Mutations in a minibinder designed against RuvA

The binder covered a largely helical surface near the C-terminus of the Holliday junction branch migration complex subunit RuvA from Bacteroidales, where leucine, isoleucine, alanine and phenylalanine side chains lay alongside glutamates and basic residues. All structures and outcomes here came from a computer model and are plausible predictions that no experiment has checked.

Target sequence: MIDYISGRLKTLTPTYAVIENSGIGYMVEISLQTYDFLSGKEDCTVYIQRQVNQRDGTEVDYGFSTREERELFKSITGVSGMGASSARMILSALSPSELKETILAEDTGRLKAIKGIGLKSAQRLVLELKDKMGKAEEGEAGILLRTNRNEIVEEATAALVNLGFARTNINKAVQTILKATPEASVEVIIKNALRML

Starting binder sequence: SIEDKLKEVAVEAIREVAKEAVDNGIKVYKMAKFLDMVMARAKEILKEKGLYTPENERRVLDILVFENALLLRTILRVLQQ

Predicted structure:
Amino acid sequence: MIDYISGRLKTLTPTYAVIENSGIGYMVEISLQTYDFLSGKEDCTVYIQRQVNQRDGTEVDYGFSTREERELFKSITGVSGMGASSARMILSALSPSELKETILAEDTGRLKAIKGIGLKSAQRLVLELKDKMGKAEEGEAGILLRTNRNEIVEEATAALVNLGFARTNINKAVQTILKATPEASVEVIIKNALRML
Amino acid sequence: SIEDKLKEVAVEAIREVAKEAVDNGIKVYKMAKFLDMVMARAKEILKEKGLYTPENERRVLDILVFENALLLRTILRVLQQ
């Protein structure tokens, strides 16, 4: 198995690159962000992930400028219903750090904005990838800032509605909780409401 | 419809597991553990309603993962507190 290719960058396009090593030109499919990274370089190292098209058995080598981007590609393709084409589109639309931020924030709306990614696929991506990213993410220790109290109450209320509670009972419970704990987080509101409902 | 009933089972299972965990001070850190708990309760509900088959159990899991992912994540965060 080829892990990486180091050599001369012979051809660079927005969709593929050719790296020459020891007289051999290796053609690899790339994301737009890898294209931007490689622009202007004479020599490069490209990390390889081979994918096999299940329909016809053809092999396609995908190339990445960092091991981090390759690991995200592998993680995305490991999600049920996600293939190499979808993973390439996601990594062309979002940098690795933007994707991690989007997953950790559970921003399915941002994921849905990517062509070919529907709500169900966005939800699967968040569900399956957040645990992996949450454990490894150093920014996990960061402070969660609340910029709008109305957004917090709306999020907690929506979750309680989705759990099947009546909105009038939810509103009464949430009002009681906020009188006692005015700066309650979404999680604290829901936790306390579950005890009352 | 049967699909509507299965969606109700999925939500009921999440609600009941969440309330029980909060009431008993049970913390849950992993989605895999939370899903196991929810599916165990969902199976019980299916049997109570006379709807249990292995196929309906699988359909409830699909509904949980594909239609309720955000709710599952939100409740998991609650149970980590």
């Amino acid at each position: 198995m080829i892990d990486y290719i180091s050599g001369r960058l012979k051809t660079l396009t927005p969709t593929y690159a050719v790296i020459e090593n020891s007289g051999i030109g290796y053609m690899v499919e790339i994301s737009l962000q890898t294209y931007d990274f490689l622009s202007g370089k004479e020599d490069c190292t490209v990390y390889i992930q081979r994918q096999v098209n299940q329909r016809d058995g053809t092999e396609v080598d995908y190339g990445f400028s960092t091991r981090e981007e390759r690991e995200l590609f592998k993680s995305i393709t490991g999600v049920s219903g996600m293939g190499a084409s979808s993973a390439r589109m996601i990594l062309s639309a979002l940098s690795p750090s933007e994707l991690k931020e989007t997953i950790l924030a559970e921003d399915t709306g941002r994921l849905k904005a990517i062509k070919g990614i529907g709500l169900k696929s966005a939800q699967r991506l968040v569900l399956e990838l957040k645990d992996k990213m949450g454990k490894a993410e150093e920014g996990e220790a960061g402070i969660l800032l609340r910029t709008n109290r109305n957004e917090i109450v709306e999020e907690a209320t929506a979750a309680l509605v989705n759990l099947g509670f009546a909105r009038t009972n939810i509103n009464k419970a949430v009002q009681t909780i906020l009188k006692a704990t005015p700066e309650a987080s979404v999680e604290v509101i829901i936790k306390n409401a579950l005890r009352m409902l | 419809s049967i699909e509507d009933k299965l969606k109700e089972v999925a939500v009921e299972a999440i609600r009941e597991v969440a309330k029980e965990a909060v009431d008993n001070g049970i913390k849950v850190y992993k989605m895999a553990k939370f899903l196991d708990m929810v599916m165990a309760r969902a199976k019980e509900i299916l049997k109570e309603k006379g709807l249990y088959t292995p196929e309906n159990e699988r359909r409830v899991l699909d509904i949980l993962v594909f239609e309720n992912a955000l709710l599952l994540r939100t409740i998991l965060r609650v149970l980590q507190q």

The binder had 81 residues, so all higher residue numbers below belong to the target. Its first and third helices formed the interface. Each step made two mutations in the running best, initially the starting design, and was compared with it.

Step 1. Leucine was put in place of Ile14, which lay against target Leu163, and glutamate in place of Arg77, which formed salt bridges with target Glu155 and Glu187. The modelled interaction got weaker. The binder shifted, with Leu14 still on Leu163 and Val22 now reaching Leu194. Glu77 sat close to Glu187, so the exchange of attraction for repulsion was the likelier cause.

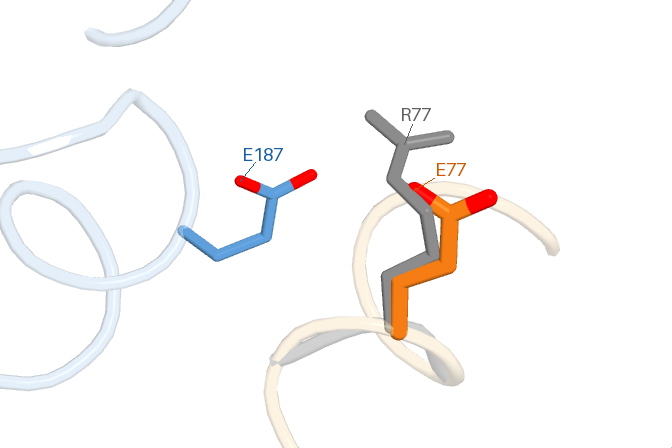
Glutamate (orange) in place of Arg77 (gray) beside target Glu187 (blue), with the old binder laid onto the new pose. Here and below, any dashes link polar atoms that lie close in one sampled model; the text counts only contacts that most of the models share.

Step 2. Glutamine went in place of Ala18, which grazed target Leu194, and isoleucine in place of Phe66, which had no lasting target contact. The pair was expected to hurt badly, and the binder could not be placed with confidence. A larger, polar side chain may have fitted poorly beside Leu194, although the two effects could not be separated.

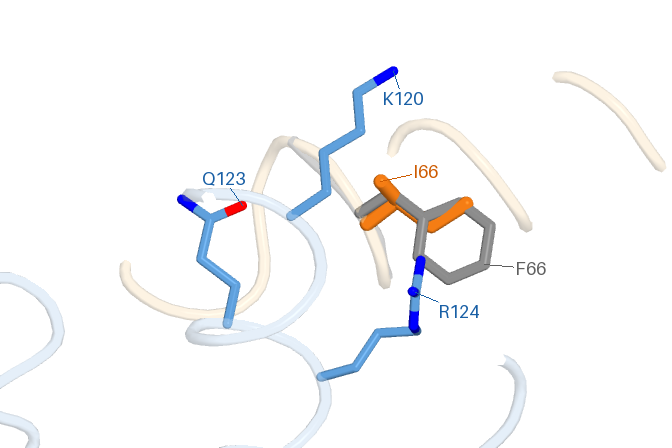
Isoleucine in place of Phe66, superposed on the earlier pose, with target Lys120, Gln123 and Arg124.

Step 3. The third helix received asparagine in place of Ala69 and lysine in place of Leu70, neither of which consistently touched the target. The modelled interaction got stronger, and this variant became the running best. The binder shifted, but neither new residue made a steady contact that would explain the gain.

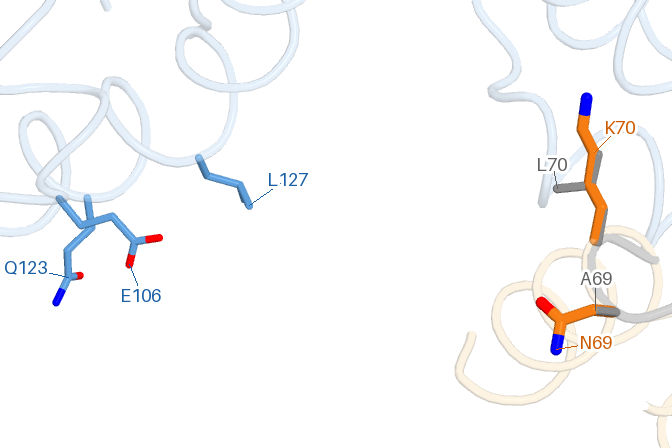
Asparagine in place of Ala69 and lysine in place of Leu70, with target Glu106, Gln123 and Leu127.

Step 4. Glutamine was introduced in place of Arg15, and aspartate in place of Val78. Arg15 had hydrogen-bonded to the backbone of target Leu163 and rested on Leu163 and Phe165, while Val78 had nestled against Glu187, Ile190 and Lys191. A much weaker modelled interaction followed, with no reliable binding arrangement. Aspartate probably suited neither nonpolar Ile190 nor acidic Glu187, and the shorter glutamine may have missed the hydrogen bond.

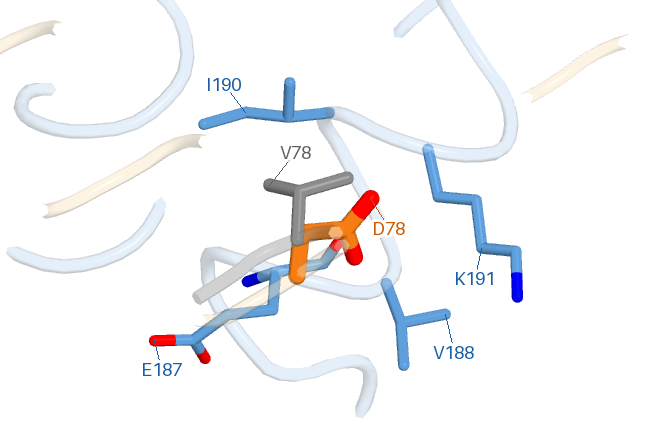
Aspartate in place of Val78, superposed on the earlier pose, with target Glu187, Ile190 and Lys191.

Step 5. This variant carried glutamine in place of Val22, which leaned on target Lys191 and Arg195, and asparagine in place of Thr74, which brushed Ala159 and Ile190. These mutations were expected to hurt greatly. The binder's position became uncertain. Both removed branched side chains bearing methyl groups, which may have matched the nonpolar surface, including the hydrocarbon stems of lysine and arginine, better than amides did.

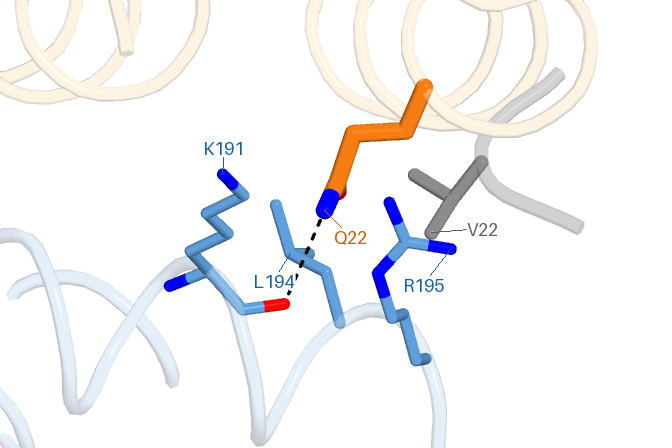
Glutamine in place of Val22, with target Lys191, Leu194 and Arg195.

Step 6. Tyrosine was set in place of Leu71, which covered target Ala159, Asn162 and Leu163, and glutamine in place of Val78, which met Glu187, Ile190 and Lys191. The modelled interaction became far weaker, and no dependable complex emerged. Larger, more polar side chains plausibly kept the third helix from seating closely.

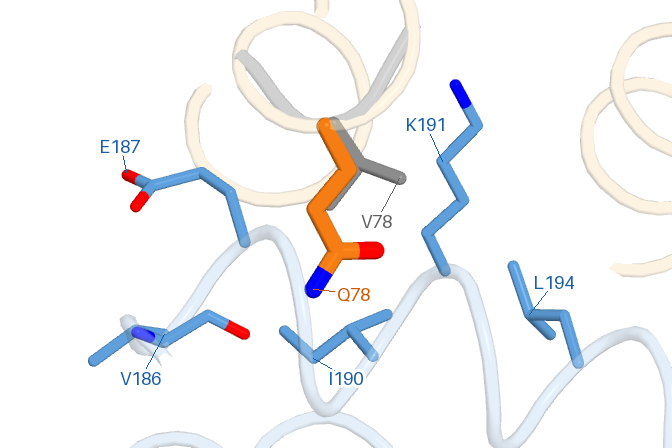
Glutamine in place of Val78, superposed on the earlier pose, with target Glu187, Ile190, Lys191 and Leu194.

Step 7. The mutations were glutamate in place of Lys19 and glutamine in place of Ile75. Lys19 had lain along target Leu194 and hydrogen-bonded to the backbone of Leu197, and Ile75 had lightly touched Leu163 and Ile190. Together they were expected to hurt severely, leaving the binder without a well-defined position. Glutamate could not donate that hydrogen bond, and glutamine brought a polar group toward nonpolar residues, so either could have been responsible.

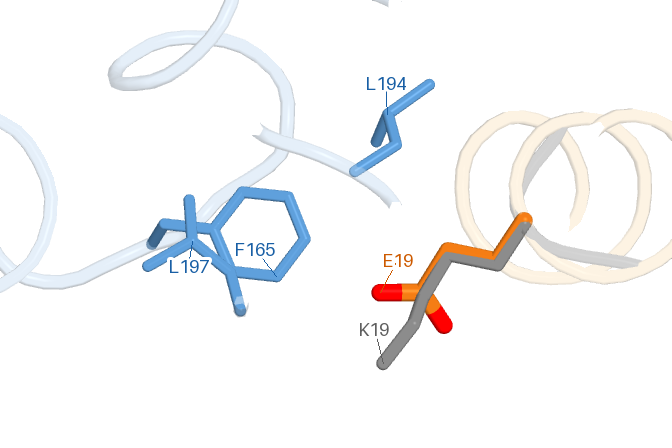
Glutamate in place of Lys19, superposed on the earlier pose, with target Phe165, Leu194 and Leu197.

Step 8. Methionine stood in place of Val11, a neighbour of target Leu163, and tyrosine in place of Arg77, the partner of Glu155 and Glu187. The modelled interaction weakened sharply. No new contacts could be trusted, but an uncharged tyrosine could not replace the salt bridges, and methionine may have crowded Leu163.

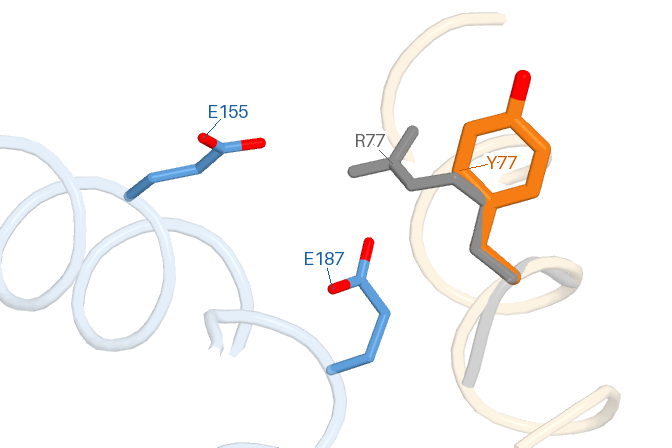
Tyrosine in place of Arg77, superposed on the earlier pose, with target Glu155 and Glu187.

Step 9. Serine was put in place of Ile75, at the edge of target Leu163 and Ile190, and lysine in place of Arg77, which bridged the two target glutamates. This was expected to hurt a great deal, and the binder's placement was unresolved. Lysine kept the charge but perhaps could not span both glutamates as arginine's broad guanidinium group had. Serine may also have left a gap in the nonpolar packing.

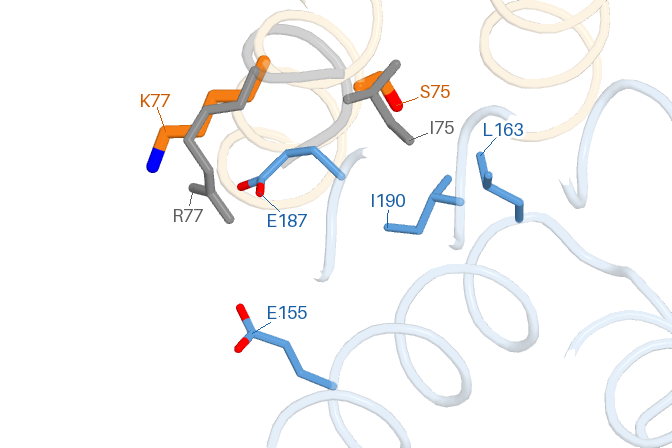
Lysine in place of Arg77 and serine in place of Ile75, with target Glu155, Leu163, Glu187 and Ile190.

Step 10. Phenylalanine went in place of Val11, which rested on target Leu163, and methionine in place of Thr74, which skimmed Ala159 and Ile190. The modelled interaction got much weaker. In a shifted pose, Met74 pressed against Glu155 and Ile190, and Lys19 gained a hydrogen bond to the Leu194 backbone. However, Phe11 only grazed Asn162 and Leu163, Leu71 lost its packing against both, and Arg77 lost its salt bridge to Glu155. The added bulk seemed to have pushed existing contacts apart.

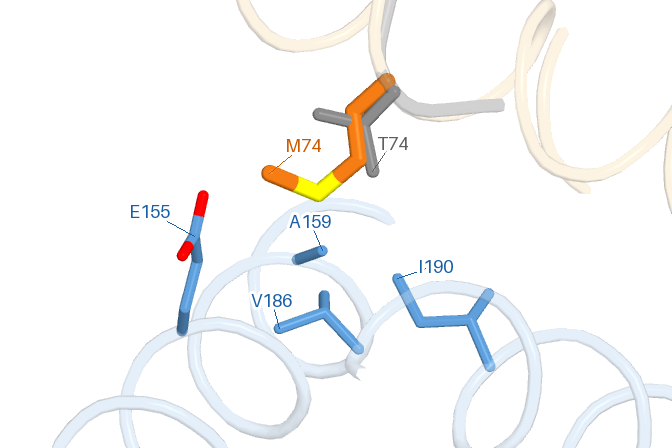
Methionine in place of Thr74, with target Glu155, Ala159 and Ile190 and the old binder laid onto the new pose.

Step 11. The binder took tryptophan in place of Arg15, which contacted target Leu163 and Phe165, and glutamate in place of Arg77, which paired with Glu155 and Glu187. The combination was expected to hurt markedly and gave no trustworthy complex. Charge repulsion probably recurred, and the larger loss than in step 1 hinted that the rigid indole ring was also a poor substitute for Arg15.

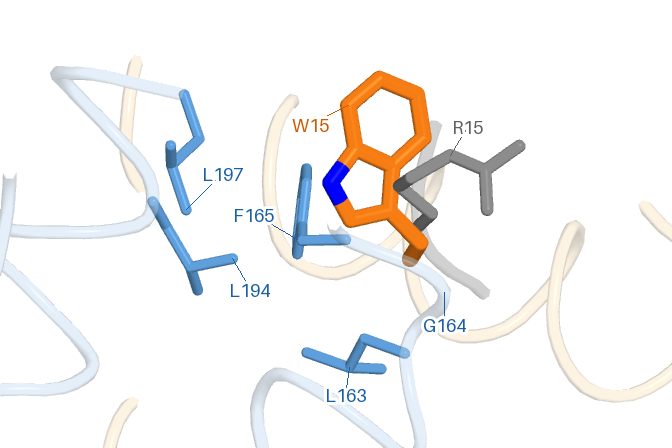
Tryptophan in place of Arg15, with target Leu163, Gly164, Phe165, Leu194 and Leu197.

Step 12. Glutamate was introduced in place of Val11 and asparagine in place of Leu71. Both old residues had lain against target Leu163, and Leu71 also against Ala159 and Asn162. The result was a far weaker modelled interaction. The binder moved, Glu11 made only glancing contact with Asn162, Leu163 and Gly164, and Asn71 retained Asn162 alone. Stripping the nonpolar cover from Leu163 was the likely cause.

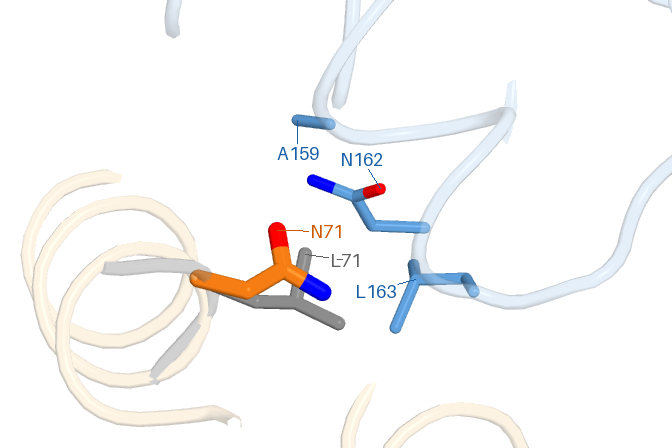
Asparagine in place of Leu71, with target Ala159, Asn162 and Leu163 and the old binder laid onto the new pose.

Step 13. This variant had methionine in place of Leu71, which met target Ala159, Asn162 and Leu163, and threonine in place of Val78, which met Glu187, Ile190 and Lys191. The modelled interaction weakened greatly. The pose changed and Met71 no longer reached Ala159, whereas Thr78 kept all of valine's neighbours. These modest differences explained little, though leucine's branched shape or the cost of a hydroxyl beside Ile190 may have mattered.

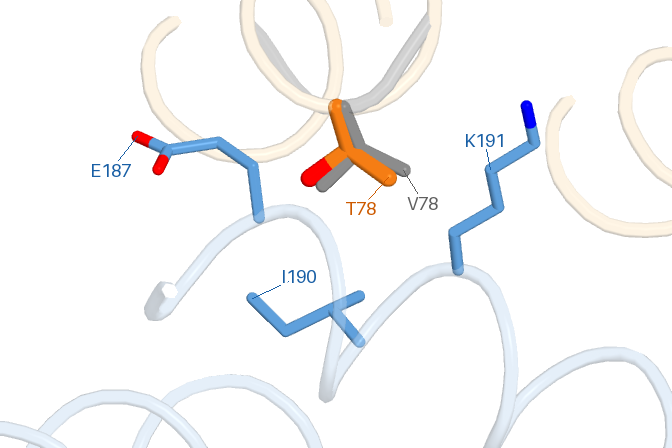
Threonine in place of Val78, with target Glu187, Ile190 and Lys191 and the old binder laid onto the new pose.

Step 14. Arginine was set in place of Lys7 in the first helix, and proline in place of Ala32 in the second. Neither old residue had steadily engaged the target. The mutations were expected to help, and both joined the running best. The new residues also lacked steady contacts, so any benefit was presumably indirect, perhaps through proline's stiffening of the backbone.

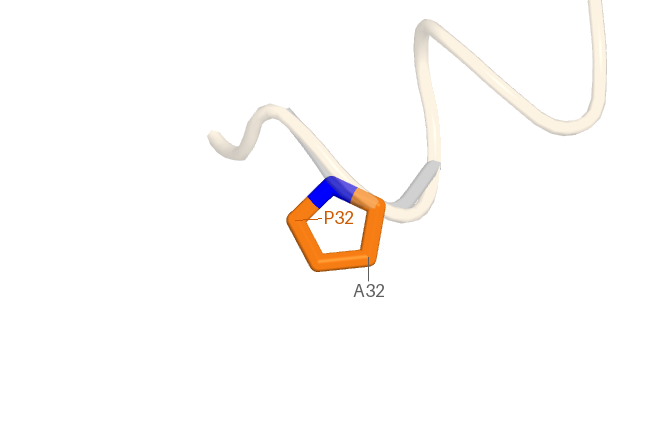
Proline in place of Ala32, with the old binder laid onto the new pose and no target residue near enough to draw.

Step 15. Glutamine went in place of Glu12 and lysine in place of Phe66, two residues without persistent target contacts. A stronger modelled interaction resulted, and both mutations were carried forward. Neither created a lasting contact. The pair made the binder more positive and removed an aromatic group, but the reason for the gain remained unclear.

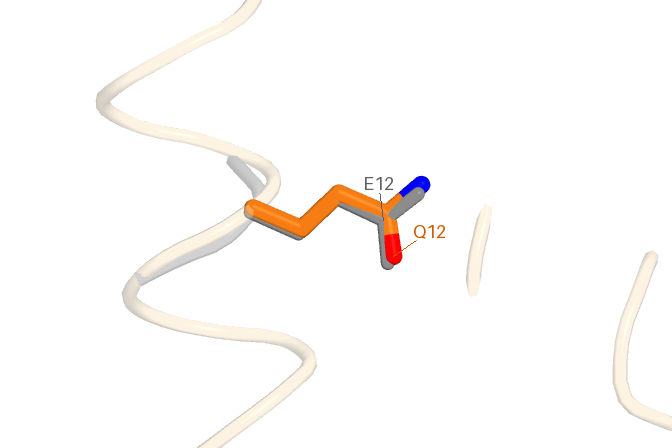
Glutamine in place of Glu12, with no target residue near enough to draw.

Step 16. The first helix received methionine in place of Ile14, which abutted target Leu163, and isoleucine in place of Arg15, which hydrogen-bonded to that residue's backbone and lay on it and Phe165. This was expected to hurt badly. Ile15 kept the packing without the hydrogen bond, and Met14 scarcely reached Leu163. A looser hold on Leu163 probably outweighed a new contact between Lys19 and Phe165.

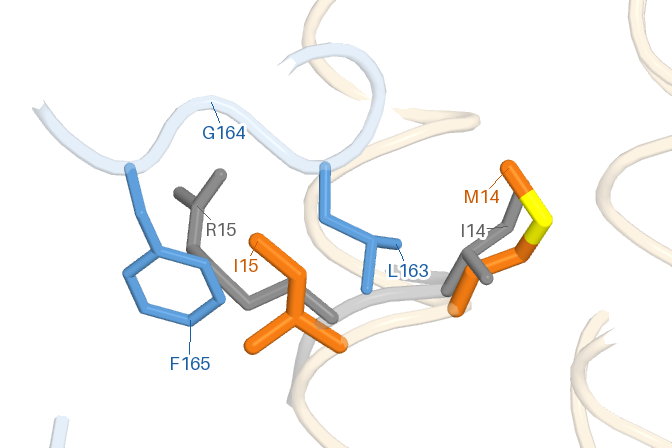
Isoleucine in place of Arg15 and methionine in place of Ile14, with target Leu163, Gly164 and Phe165.

Step 17. Glycine stood in place of Asp23, which brushed target Arg195, and methionine in place of Arg77, which bridged Glu155 and Glu187. The modelled interaction got weaker. Gly23 had no steady contact, and Met77 lay against Glu187 without either salt bridge. The lost charge pairing was a likely cause, although glycine may also have loosened the first helix.

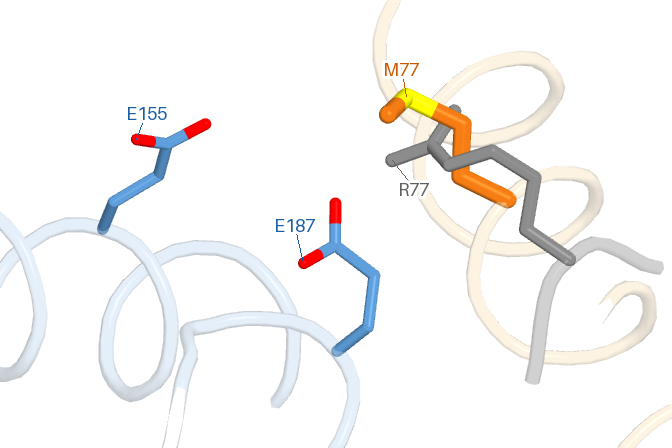
Methionine in place of Arg77, with target Glu155 and Glu187.

Step 18. Valine was put in place of Ile14, beside target Leu163, and alanine in place of Val22, beside Lys191 and Arg195. The pair was expected to hurt. Val14 stayed on Leu163, while Ala22 traded valine's contacts for packing against Leu194 and a hydrogen bond from its own backbone to Arg195. Arg77 also lost its close packing with Glu187. The smaller side chains probably filled the interface less well.

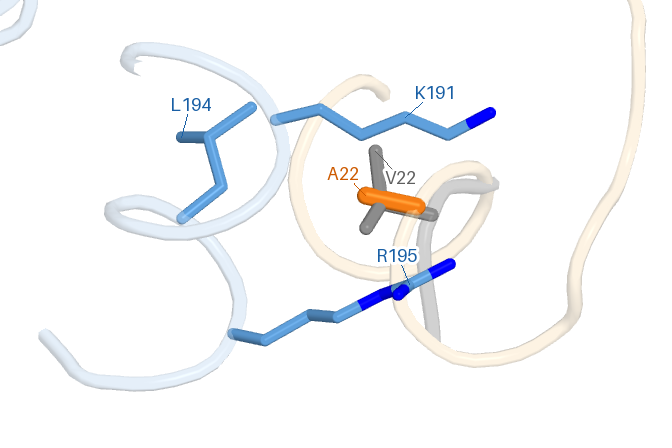
Alanine in place of Val22, with target Lys191, Leu194 and Arg195.

The best design overall was the one produced in step 15: SIEDKLREVAVQAIREVAKEAVDNGIKVYKMPKFLDMVMARAKEILKEKGLYTPENERRVLDILVKENNKLLRTILRVLQQ

It carried Arg7, Gln12, Pro32, Lys66, Asn69 and Lys70, none of which steadily touched the target. Its modelled interaction was far stronger than that of the starting design, and its interface was predicted with confidence. The original contacts persisted, Ile75 now sat against target Leu163, and Lys19 hydrogen-bonded to the backbone of Leu194 as well as Leu197.

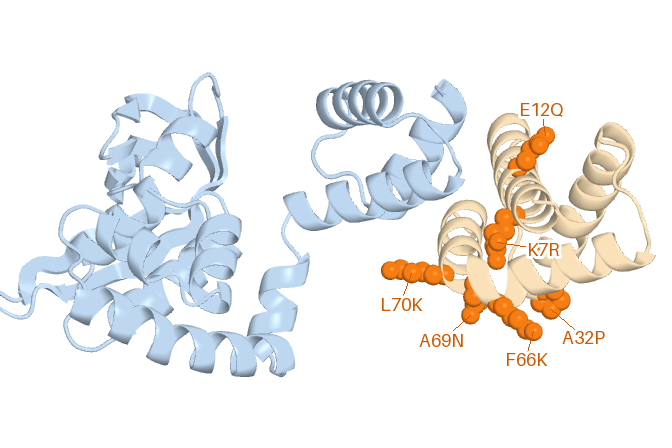
The final complex, with the target pale blue, the binder pale orange and the side chains that differ from the start as orange spheres.

The predictions favored branched aliphatic side chains around target Leu163 (binder Val11, Ile14, Leu71 and Ile75), with Val78 against Ile190 and Lys191 and Val22 against Lys191 and Arg195. They also favored long, basic side chains for the polar contacts: Arg15 and Lys19 donating hydrogen bonds to the target backbone, and Arg77 pairing with Glu155 and Glu187. They disfavored variants that made the aliphatic positions polar, bulkier or smaller, or that replaced those basic residues, for example by putting an acid beside Glu187. Because mutations came in pairs, each individual preference remained an inference. Every predicted gain came from keeping the contact residues and changing positions outside them, mostly to polar or basic side chains.